# Substitutions in a minibinder against a Marinoscillum nucleotide-diphospho-sugar transferase domain-containing protein

Target sequence: MPDITIIQLATPNIDRYALFSAASARSYALAHGYHLQIQRSKTITDLHINWTKIDILKTVLANSPQGPDSYVILLDADTVIMRPDRTIDYFVGKYGRPNTSIYMAADTPFSLSRKKKPNAGFVIVRNDETGRKIIARWIDAAYNDGKQFNDIHPRNQLVYWNCVEPEYQEQQVVLPKRYFHKPLWWVPKPMKKNRFLYHITSSNVDSRTAQMQGFYEEACGNRKNLEETKALLDGGKEGLLSLC

Starting minibinder: DDEDLAGLIFDDGETFIEFLDDVDDYLEDVKDDPKLTRLFMRSALRAARRNGISGLTFYLDEDGRPRARARR

Here is the predicted structure of the unmutated complex.
């Protein structure tokens, strides 16, 4: 029986749209018996806020059951799960090797190189010795050999690409891009269902909120879950908040 | 060639680079289903031509993975 915990970073200032991501993740976690925790405040004072999600990943790995059947999942707060029937076990079983300790979403490409870059918006970490070492190394690099990258966009990803990934390529899997984006209009119907979540990248908060609300309604539509999620978020403004 | 198209943005906002990445990703997904592969290839060609690309060449890379490139 795998022990699975999903974590998100969602400070209260983004609750307007993060509500729908948290509700999506809560519905998913309840359906599969996963735990969901949301960090509500910054934990590393001398680094940019987006490093907090790596810090809470390290903390939760340390405080959760350890072993090859325990996983901690980092999920960005601008995502909506569209295929809630698609389990964490599906990804591990289909793409994992015996020595795989980290699975990451594929980043949107910005060159013709064909080499897939990992994206930190969806991360699965096996809570084994190697998985914990990778995350500890990621934090360490921010203060040491990756210091020059830690506040240059994409910050934690840039440090990972330059300082961590080269050391752990054999223990890493980059998951296919199609799982993390809305199928394009031209993709044939039989292939449109092969997805998992949508990562909503709009810079306009009104547009992002409207899109995420619409996708939540499409995928789940559970108003009671939405209301319960909102009450939980409103009730906890600091620290690591448990939602299930 | 692909370098000449690297800055192209499709009518729906998809860049040429993102388009090729999507094509490669889906080709890998359906590689063991010849009927779906042919259906997908036709759809990808249609999308490319709609956005001013004359055609696509489909090939296997050094590792045997199915890939696409713009046809000259």
């Amino acid at each position: 029986m795998p022990d699975i915990t999903i974590i998100q970073l969602a400070t209260p200032n983004i609750d307007r749209y993060a509500l729908f991501s948290a509700a999506s993740a809560r519905s998913y976690a309840l359906a599969h018996g996963y735990h969901l925790q949301i960090q509500r405040s910054k934990t590393i004072t001398d680094l940019h806020i987006n490093w907090t999600k790596i810090d809470i990943l390290k903390t939760v790995l340390a405080n959760s059951p350890q072993g090859p059947d325990s996983y901690v999942i980092l999920l960005d707060a601008d995502t909506v799960i569209m295929r809630p029937d698609r389990t964490i076990d599906y990804f591990v079983g289909k793409y994992g090797r015996p020595n795989t300790s980290i699975y990451m979403a594929a980043d949107t490409p910005f060159s013709l190189s064909r080499k897939k870059k990992p994206n930190a918006g969806f991360v699965i970490v096996r809570n084994d010795e190697t998985g914990r070492k990778i995350i500890a190394r990621w934090i360490d690099a921010a203060y040491n050999d990756g210091k020059q990258f830690n506040d240059i966009h994409p910050r934690n990803q840039l440090v990972y690409w330059n300082c961590v990934e080269p050391e752990y390529q054999e223990q890493q899997v980059v998951l296919p891009k199609r799982y993390f984006h809305k199928p394009l209009w031209w993709v044939p119907k039989p292939m449109k269902k092969n997805r998992f979540l949508y990562h909503i990248t709009s810079s306009n908060v009104d547009s992002r909120t409207a899109q995420m609300q619409g996708f939540y309604e499409e995928a789940c539509g559970n108003r009671k879950n939405l209301e319960e999620t909102k009450a939980l978020l409103d009730g906890g403004k600091e620290g690591l908040l448990s939602l299930c | 060639d692909d370098e000449d198209l690297a800055g192209l943005i499709f009518d729906d906002g998809e860049t040429f680079i993102e388009f090729l990445d999507d094509v490669d990703d889906y080709l890998e997904d359906v590689k063991d289903d010849p009927k779906l592969t042919r259906l997908f290839m036709r759809s990808a060609l249609r999308a490319a031509r709609r956005n001013g690309i004359s055609g696509l060449t489909f090939y296997l890379d050094e590792d045997g993975r199915p890939r696409a490139r713009a046809r000259r």

All structures and effects on binding described here were computed, and none has been tested by experiment.

## A44R

The first mutant replaced Ala44, which lay in the binder's third helix against target Trp186. It ranked far worse than the starting design, which remained the reference, the best design so far. No reliable complex emerged, probably because a long, charged arginine could not fit where a methyl group had met the indole ring.

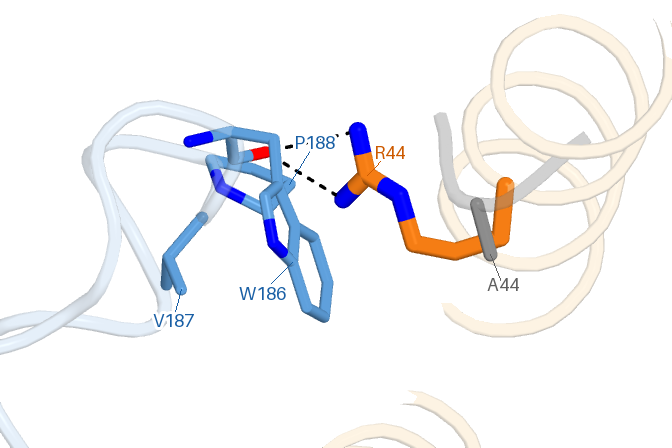
A44R beside Trp186, Val187 and Pro188, with the old side chain gray, the new one orange and target residues blue. Here and below, any dashes link polar atoms that lie close in one sampled model; the text counts only contacts that most of the models share.

## E18D

Glu18, in the binder's second helix, touched target Thr108. Shortening it to aspartate reduced predicted binding. Asp18 gained hydrogen bonds to target Ser111 and a salt bridge to Lys177, but binder Ile17 left target Pro109 and Phe110. The new polar bonds may not have repaid that lost hydrophobic contact.

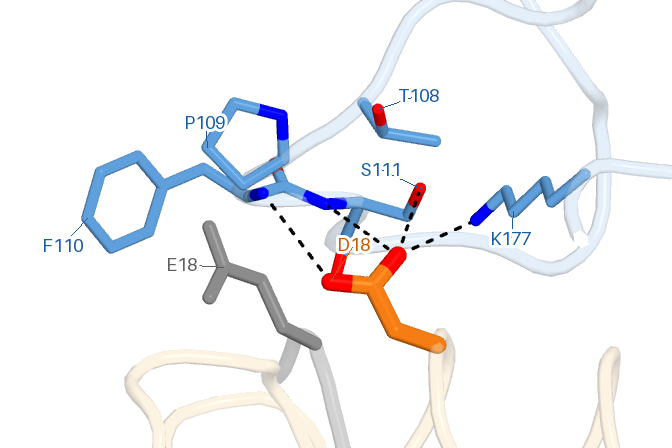
E18D with target Thr108, Pro109, Phe110, Ser111 and Lys177.

## F40I and S43V

In the binder's third helix, Phe40 rested against target Trp186 and Met191, and Ser43 against Pro188. Together these substitutions were predicted to be very harmful, leaving no trustworthy bound structure. Losing the aromatic ring or crowding the proline could each have been responsible, and β-branched residues also suit helices poorly.

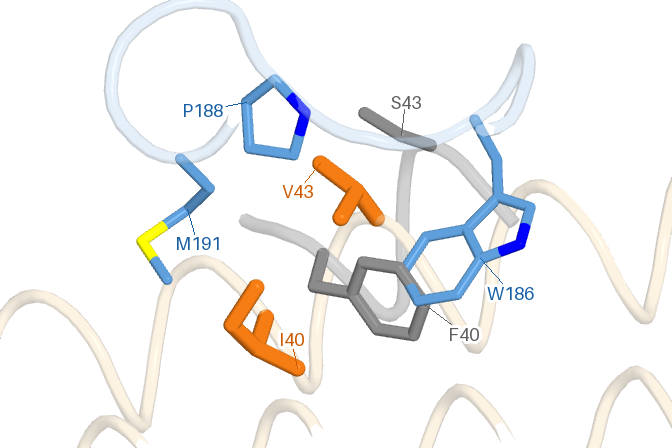
F40I and S43V with target Trp186, Pro188 and Met191.

## D22T

Binder Asp22, in the second helix, formed a salt bridge with target Lys177 and touched Leu184 and Trp186. With threonine, predicted binding was weaker. Only the Trp186 contact survived, suggesting that the charge pair or the fit against Leu184 mattered.

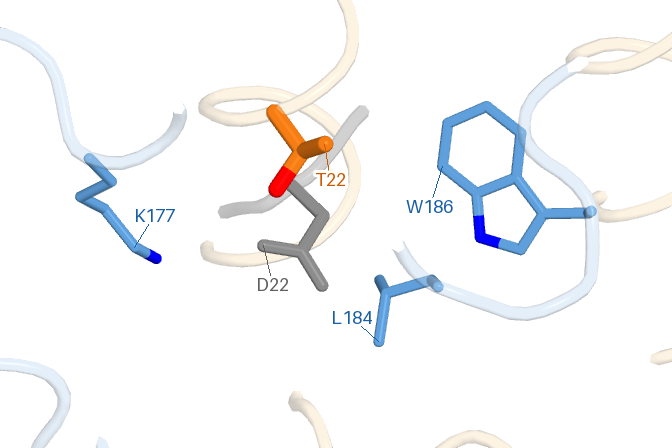
D22T with target Lys177, Leu184 and Trp186.

## E18K

This mutant reversed the charge of binder Glu18, the neighbor of target Thr108. Predicted binding was essentially unchanged, and the reference stayed. Lys18 kept the contact despite approaching the positive target Lys177. Since aspartate had fared worse, reach seemed to matter more here than charge.

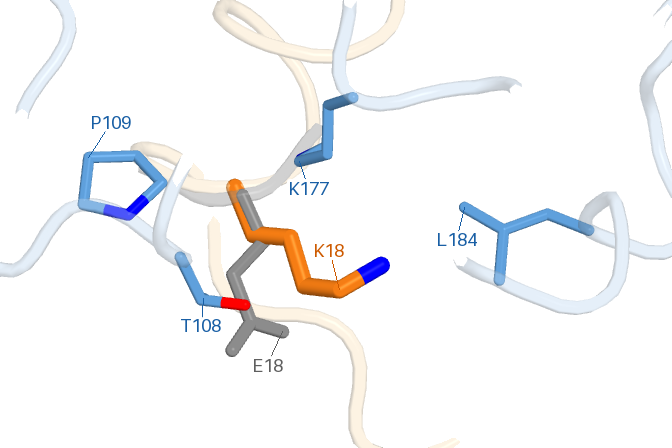
E18K with target Thr108, Pro109, Lys177 and Leu184.

## D21A

Asp21, in the binder's second helix, touched target Pro109 and formed salt bridges with Lys116 and Lys177. Alanine was predicted to be harmless, though not helpful enough to keep. It retained only the proline contact, while binder Phe16 reached target Leu112 and binder Leu20 reached target Arg114. Either those gains compensated or the bridges had contributed little.

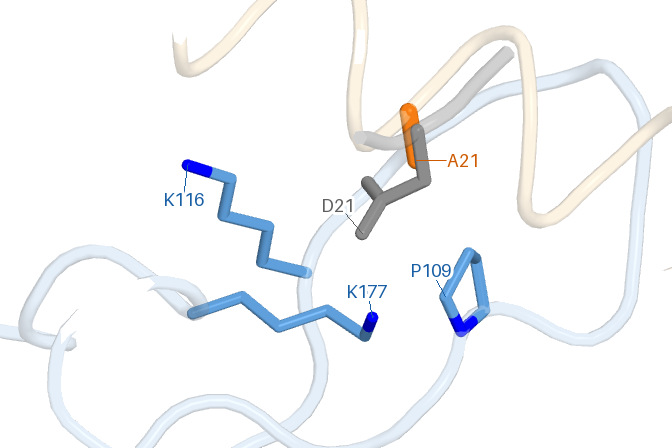
D21A with target Pro109, Lys116 and Lys177.

## E14R

Glu14, in a binder loop, touched target Leu184 and hydrogen-bonded to Trp186. The arginine mutant ranked better and became the reference. Arg14 kept the Leu184 contact but lost the hydrogen bond and sat near the like-charged Lys177, so its own contacts did not explain the gain. A subtle reseating of the second helix might have: binder Leu20, Asp25 and Tyr26 gained contacts with target Arg114, Lys177 and Leu184, respectively.

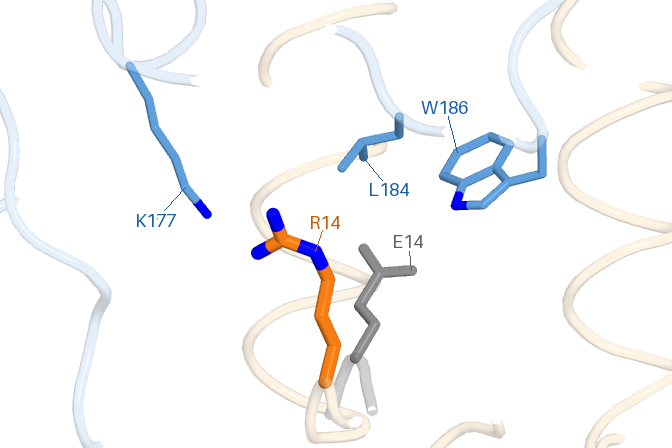
E14R with target Lys177, Leu184 and Trp186.

## D11V and S43L

Binder loop residue Asp11 only grazed target Trp185, while Ser43 lay against Pro188. Predicted binding was much weaker with both replaced, and the complex could not be modeled with confidence. Crowding at position 43 was again plausible, although D11V could not be excluded.

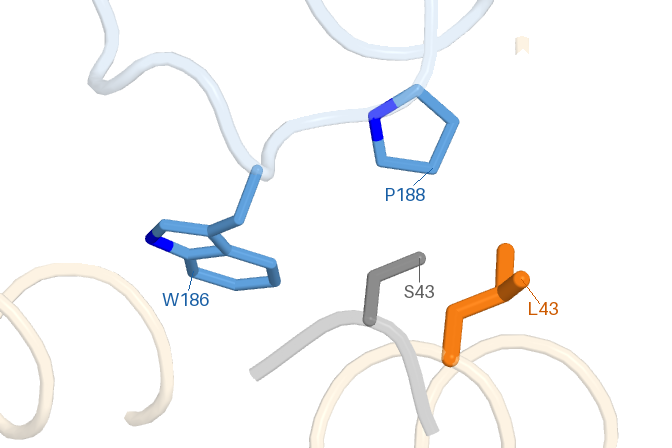
S43L with target Trp186 and Pro188.

## D29T and Y59H

Asp29, in the binder's second helix, formed salt bridges with target Arg178 and Arg195; Tyr59, in its first strand, brushed target Arg114. The double mutant ranked worse. Thr29 touched target Arg178 and Asn194 without either bridge, and His59 made no lasting contact. The missing charge was the likelier cause, though it was not isolated.

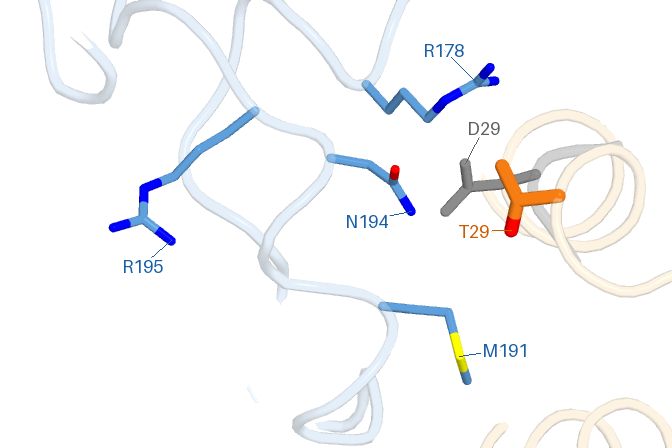
D29T with target Arg178, Met191, Asn194 and Arg195.

## D29E

This substitution lengthened binder Asp29, the partner of target Arg178 and Arg195, by one methylene. Predicted binding improved, and the mutant became the reference. Glu29 kept both salt bridges and lay more closely against Arg195. Longer reach, and perhaps glutamate's greater preference for helices, could account for the benefit.

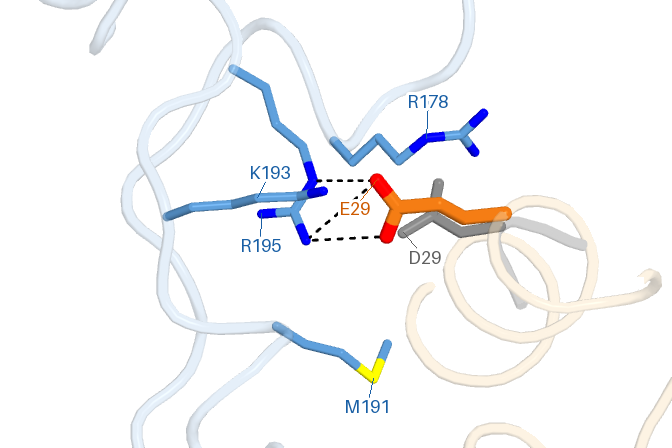
D29E with target Arg178, Met191, Lys193 and Arg195.

## F10L and T37S

Neither Phe10, in a binder loop, nor Thr37, in the third helix, touched the target consistently. The pair was predicted to be helpful, and both were carried into the new reference. The new residues also stayed off the interface, and binder Asp12 lost its hydrogen bond to target Trp185. The contacts offered no explanation, and neither substitution could be credited alone.

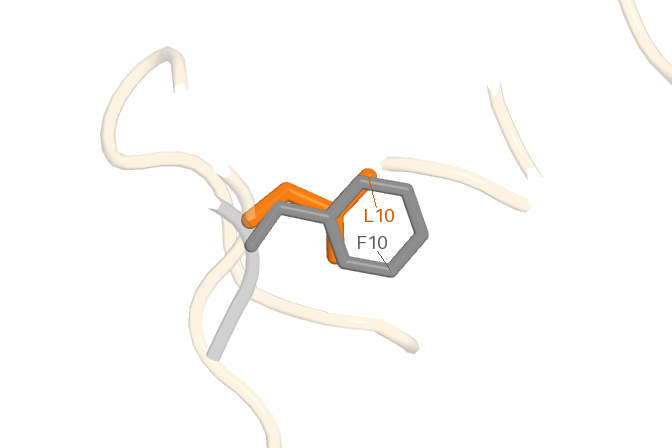
F10L, with no target residue near enough to draw.

## S43W and A68D

Binder Ser43 adjoined target Pro188, and Ala68, in the second strand, hydrogen-bonded through its backbone to target Arg114. Predicted binding was sharply reduced, with no dependable complex. Tryptophan probably overfilled the space by the proline, though Asp68 might also have disturbed the strand.

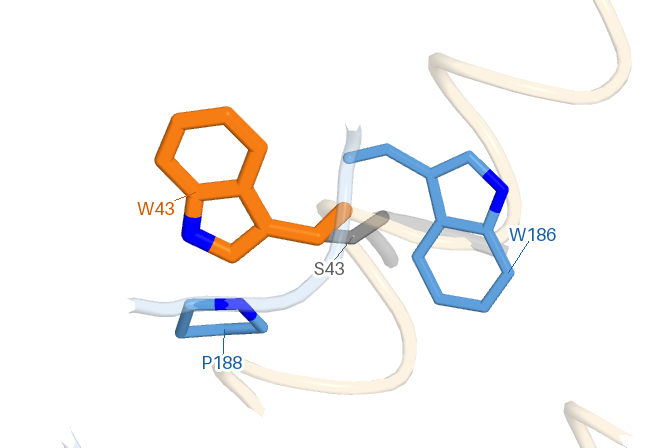
S43W with target Trp186 and Pro188.

## E18F and Y26L

In the binder's second helix, Glu18 touched target Thr108, while Tyr26 lay against Leu184, Val187 and Met191 and hydrogen-bonded to the Leu184 backbone. This mutant ranked far worse. No credible binding arrangement was found. Leucine lacked tyrosine's ring and hydroxyl, but the bulky Phe18 may have shared the blame.

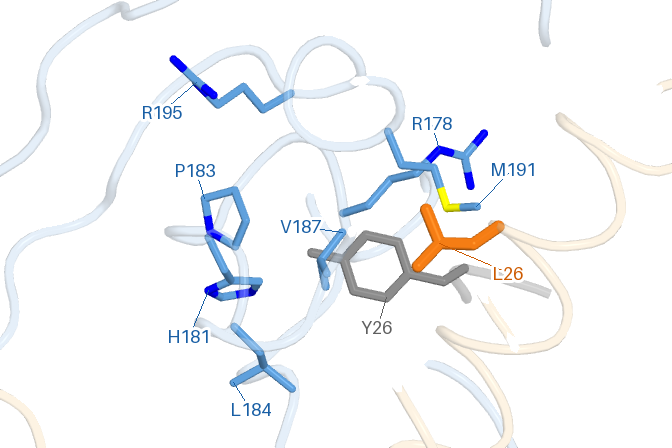
Y26L with target Arg178, His181, Pro183, Leu184, Val187, Met191 and Arg195.

## L20F and D22L

Along the same binder helix, Leu20 touched target Arg114, while Asp22 paired with Lys177 and touched Leu184. Replacing both weakened predicted binding. Phe20 added a contact with target Leu112, and Leu22 kept both neighbors but lost the salt bridge. That loss, shared with D22T, pointed to a need for the acid, although L20F was never tested alone.

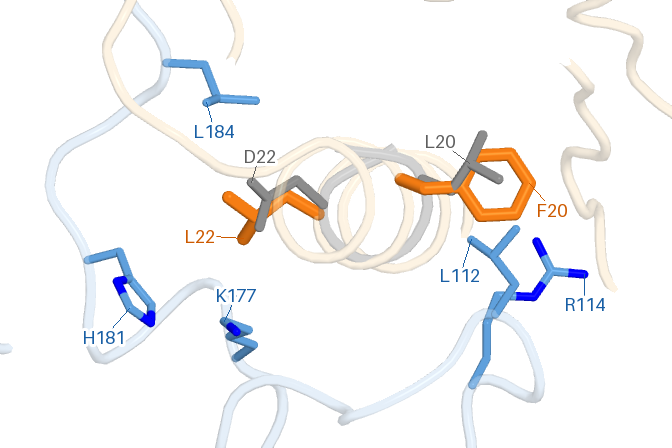
D22L and L20F with target Leu112, Arg114, Lys177, His181 and Leu184.

## Y26F

This substitution removed only the hydroxyl of binder Tyr26, which hydrogen-bonded to the target's Leu184 backbone while its ring met Leu184, Val187 and Met191. It was predicted to be harmful. Phe26 kept the ring contacts and added target Arg178, His181 and Arg195, so the hydrogen bond was apparently worth more than the extra neighbors.

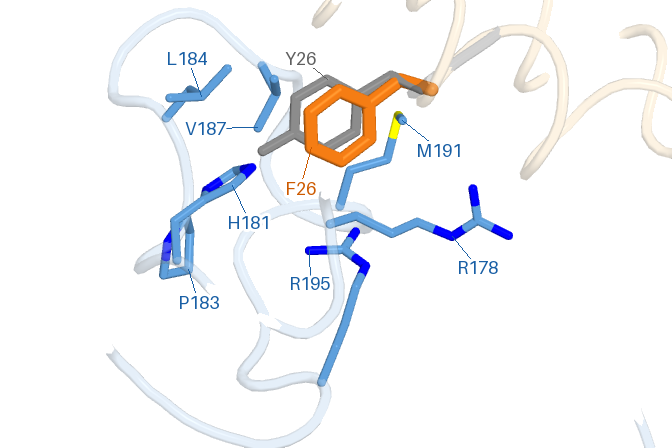
Y26F with target Arg178, His181, Pro183, Leu184, Val187, Met191 and Arg195.

## I17A and F19L

In the binder's second helix, Ile17 touched target Pro109, Ser111 and Leu112, and Phe19 met Trp186. Predicted binding was reduced with the smaller side chains. Ala17 no longer reached Pro109, while Leu19 still touched Trp186. Less buried hydrophobic surface at either site could have explained the drop.

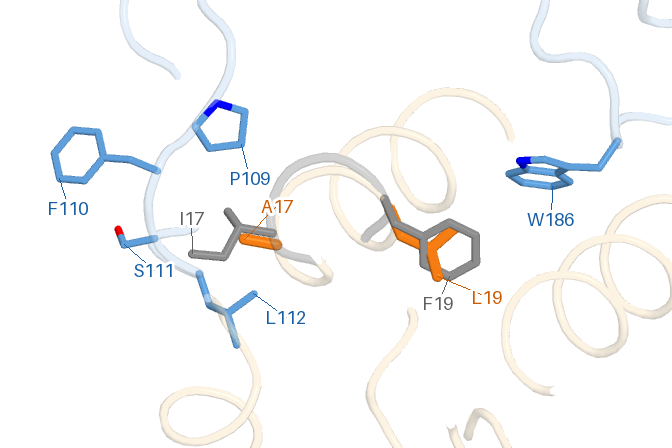
I17A and F19L with target Pro109, Phe110, Ser111, Leu112 and Trp186.

## L20W and L36W

Binder Leu20 rested on target Arg114, and Leu36, in the third helix, on Pro190 and Met191. With two tryptophans, the mutant ranked far worse. Its placement on the target was uncertain, perhaps because one or both indoles were too large.

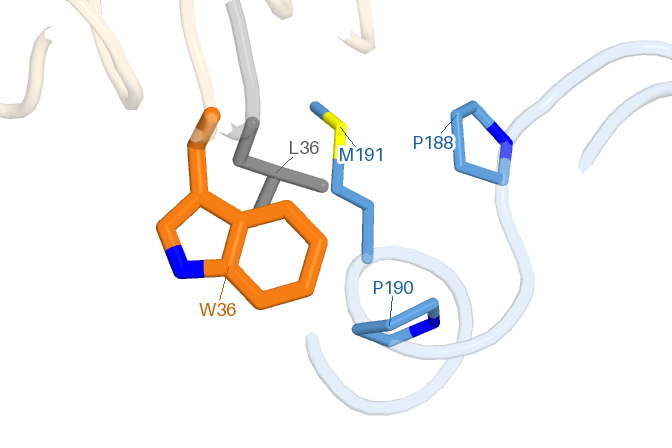
L36W with target Pro188, Pro190 and Met191.

## The final design and what the target favors

The best design carried F10L, E14R, D29E and T37S. It ranked far better than the start, with a confidently modeled interface.

Final sequence: DDEDLAGLILDDGRTFIEFLDDVDDYLEEVKDDPKLSRLFMRSALRAARRNGISGLTFYLDEDGRPRARARR

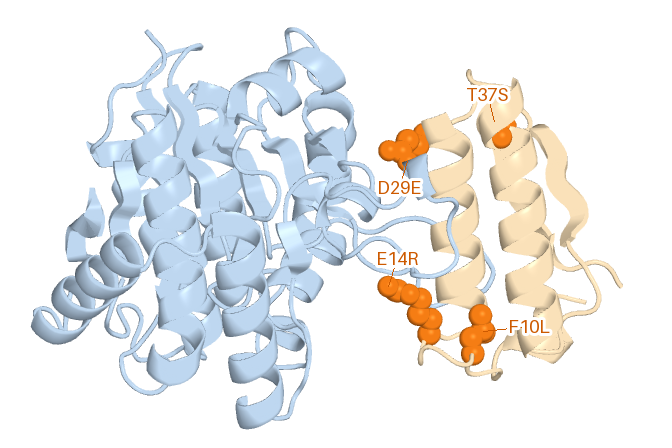
The final complex, with the target pale blue, the binder pale orange and side chains that differ from the start as orange spheres.

The predictions favored a close hydrophobic fit along the target's loop from Leu184 to Pro188 and the adjoining Met191. Binder Phe19, Val23, Phe40, Ala44 and Ala47 met target Trp186, and binder Tyr26 appeared to need its hydroxyl for the Leu184 backbone. Position 44 was best kept small. Paired substitutions suggested, less firmly, keeping serine at 43, leucine at 36, phenylalanine at 40 and a sizable hydrophobic residue at 17, facing target Pro109 and Leu112.

Against the target's basic residues, the predictions favored specifically placed acids: binder Asp22 for Lys177, and Glu29 for Arg178 and Arg195. Binder Asp24 and Asp25 also bridged to target Arg114 and Arg178 but were never varied. Negative charge was not needed everywhere, since position 21 tolerated alanine, 18 tolerated lysine and 14 preferred arginine. The changes to avoid were added bulk near target Trp186 and Pro188, shortening binder Glu18 to aspartate, and giving up the polar groups at binder positions 22, 26 and probably 29.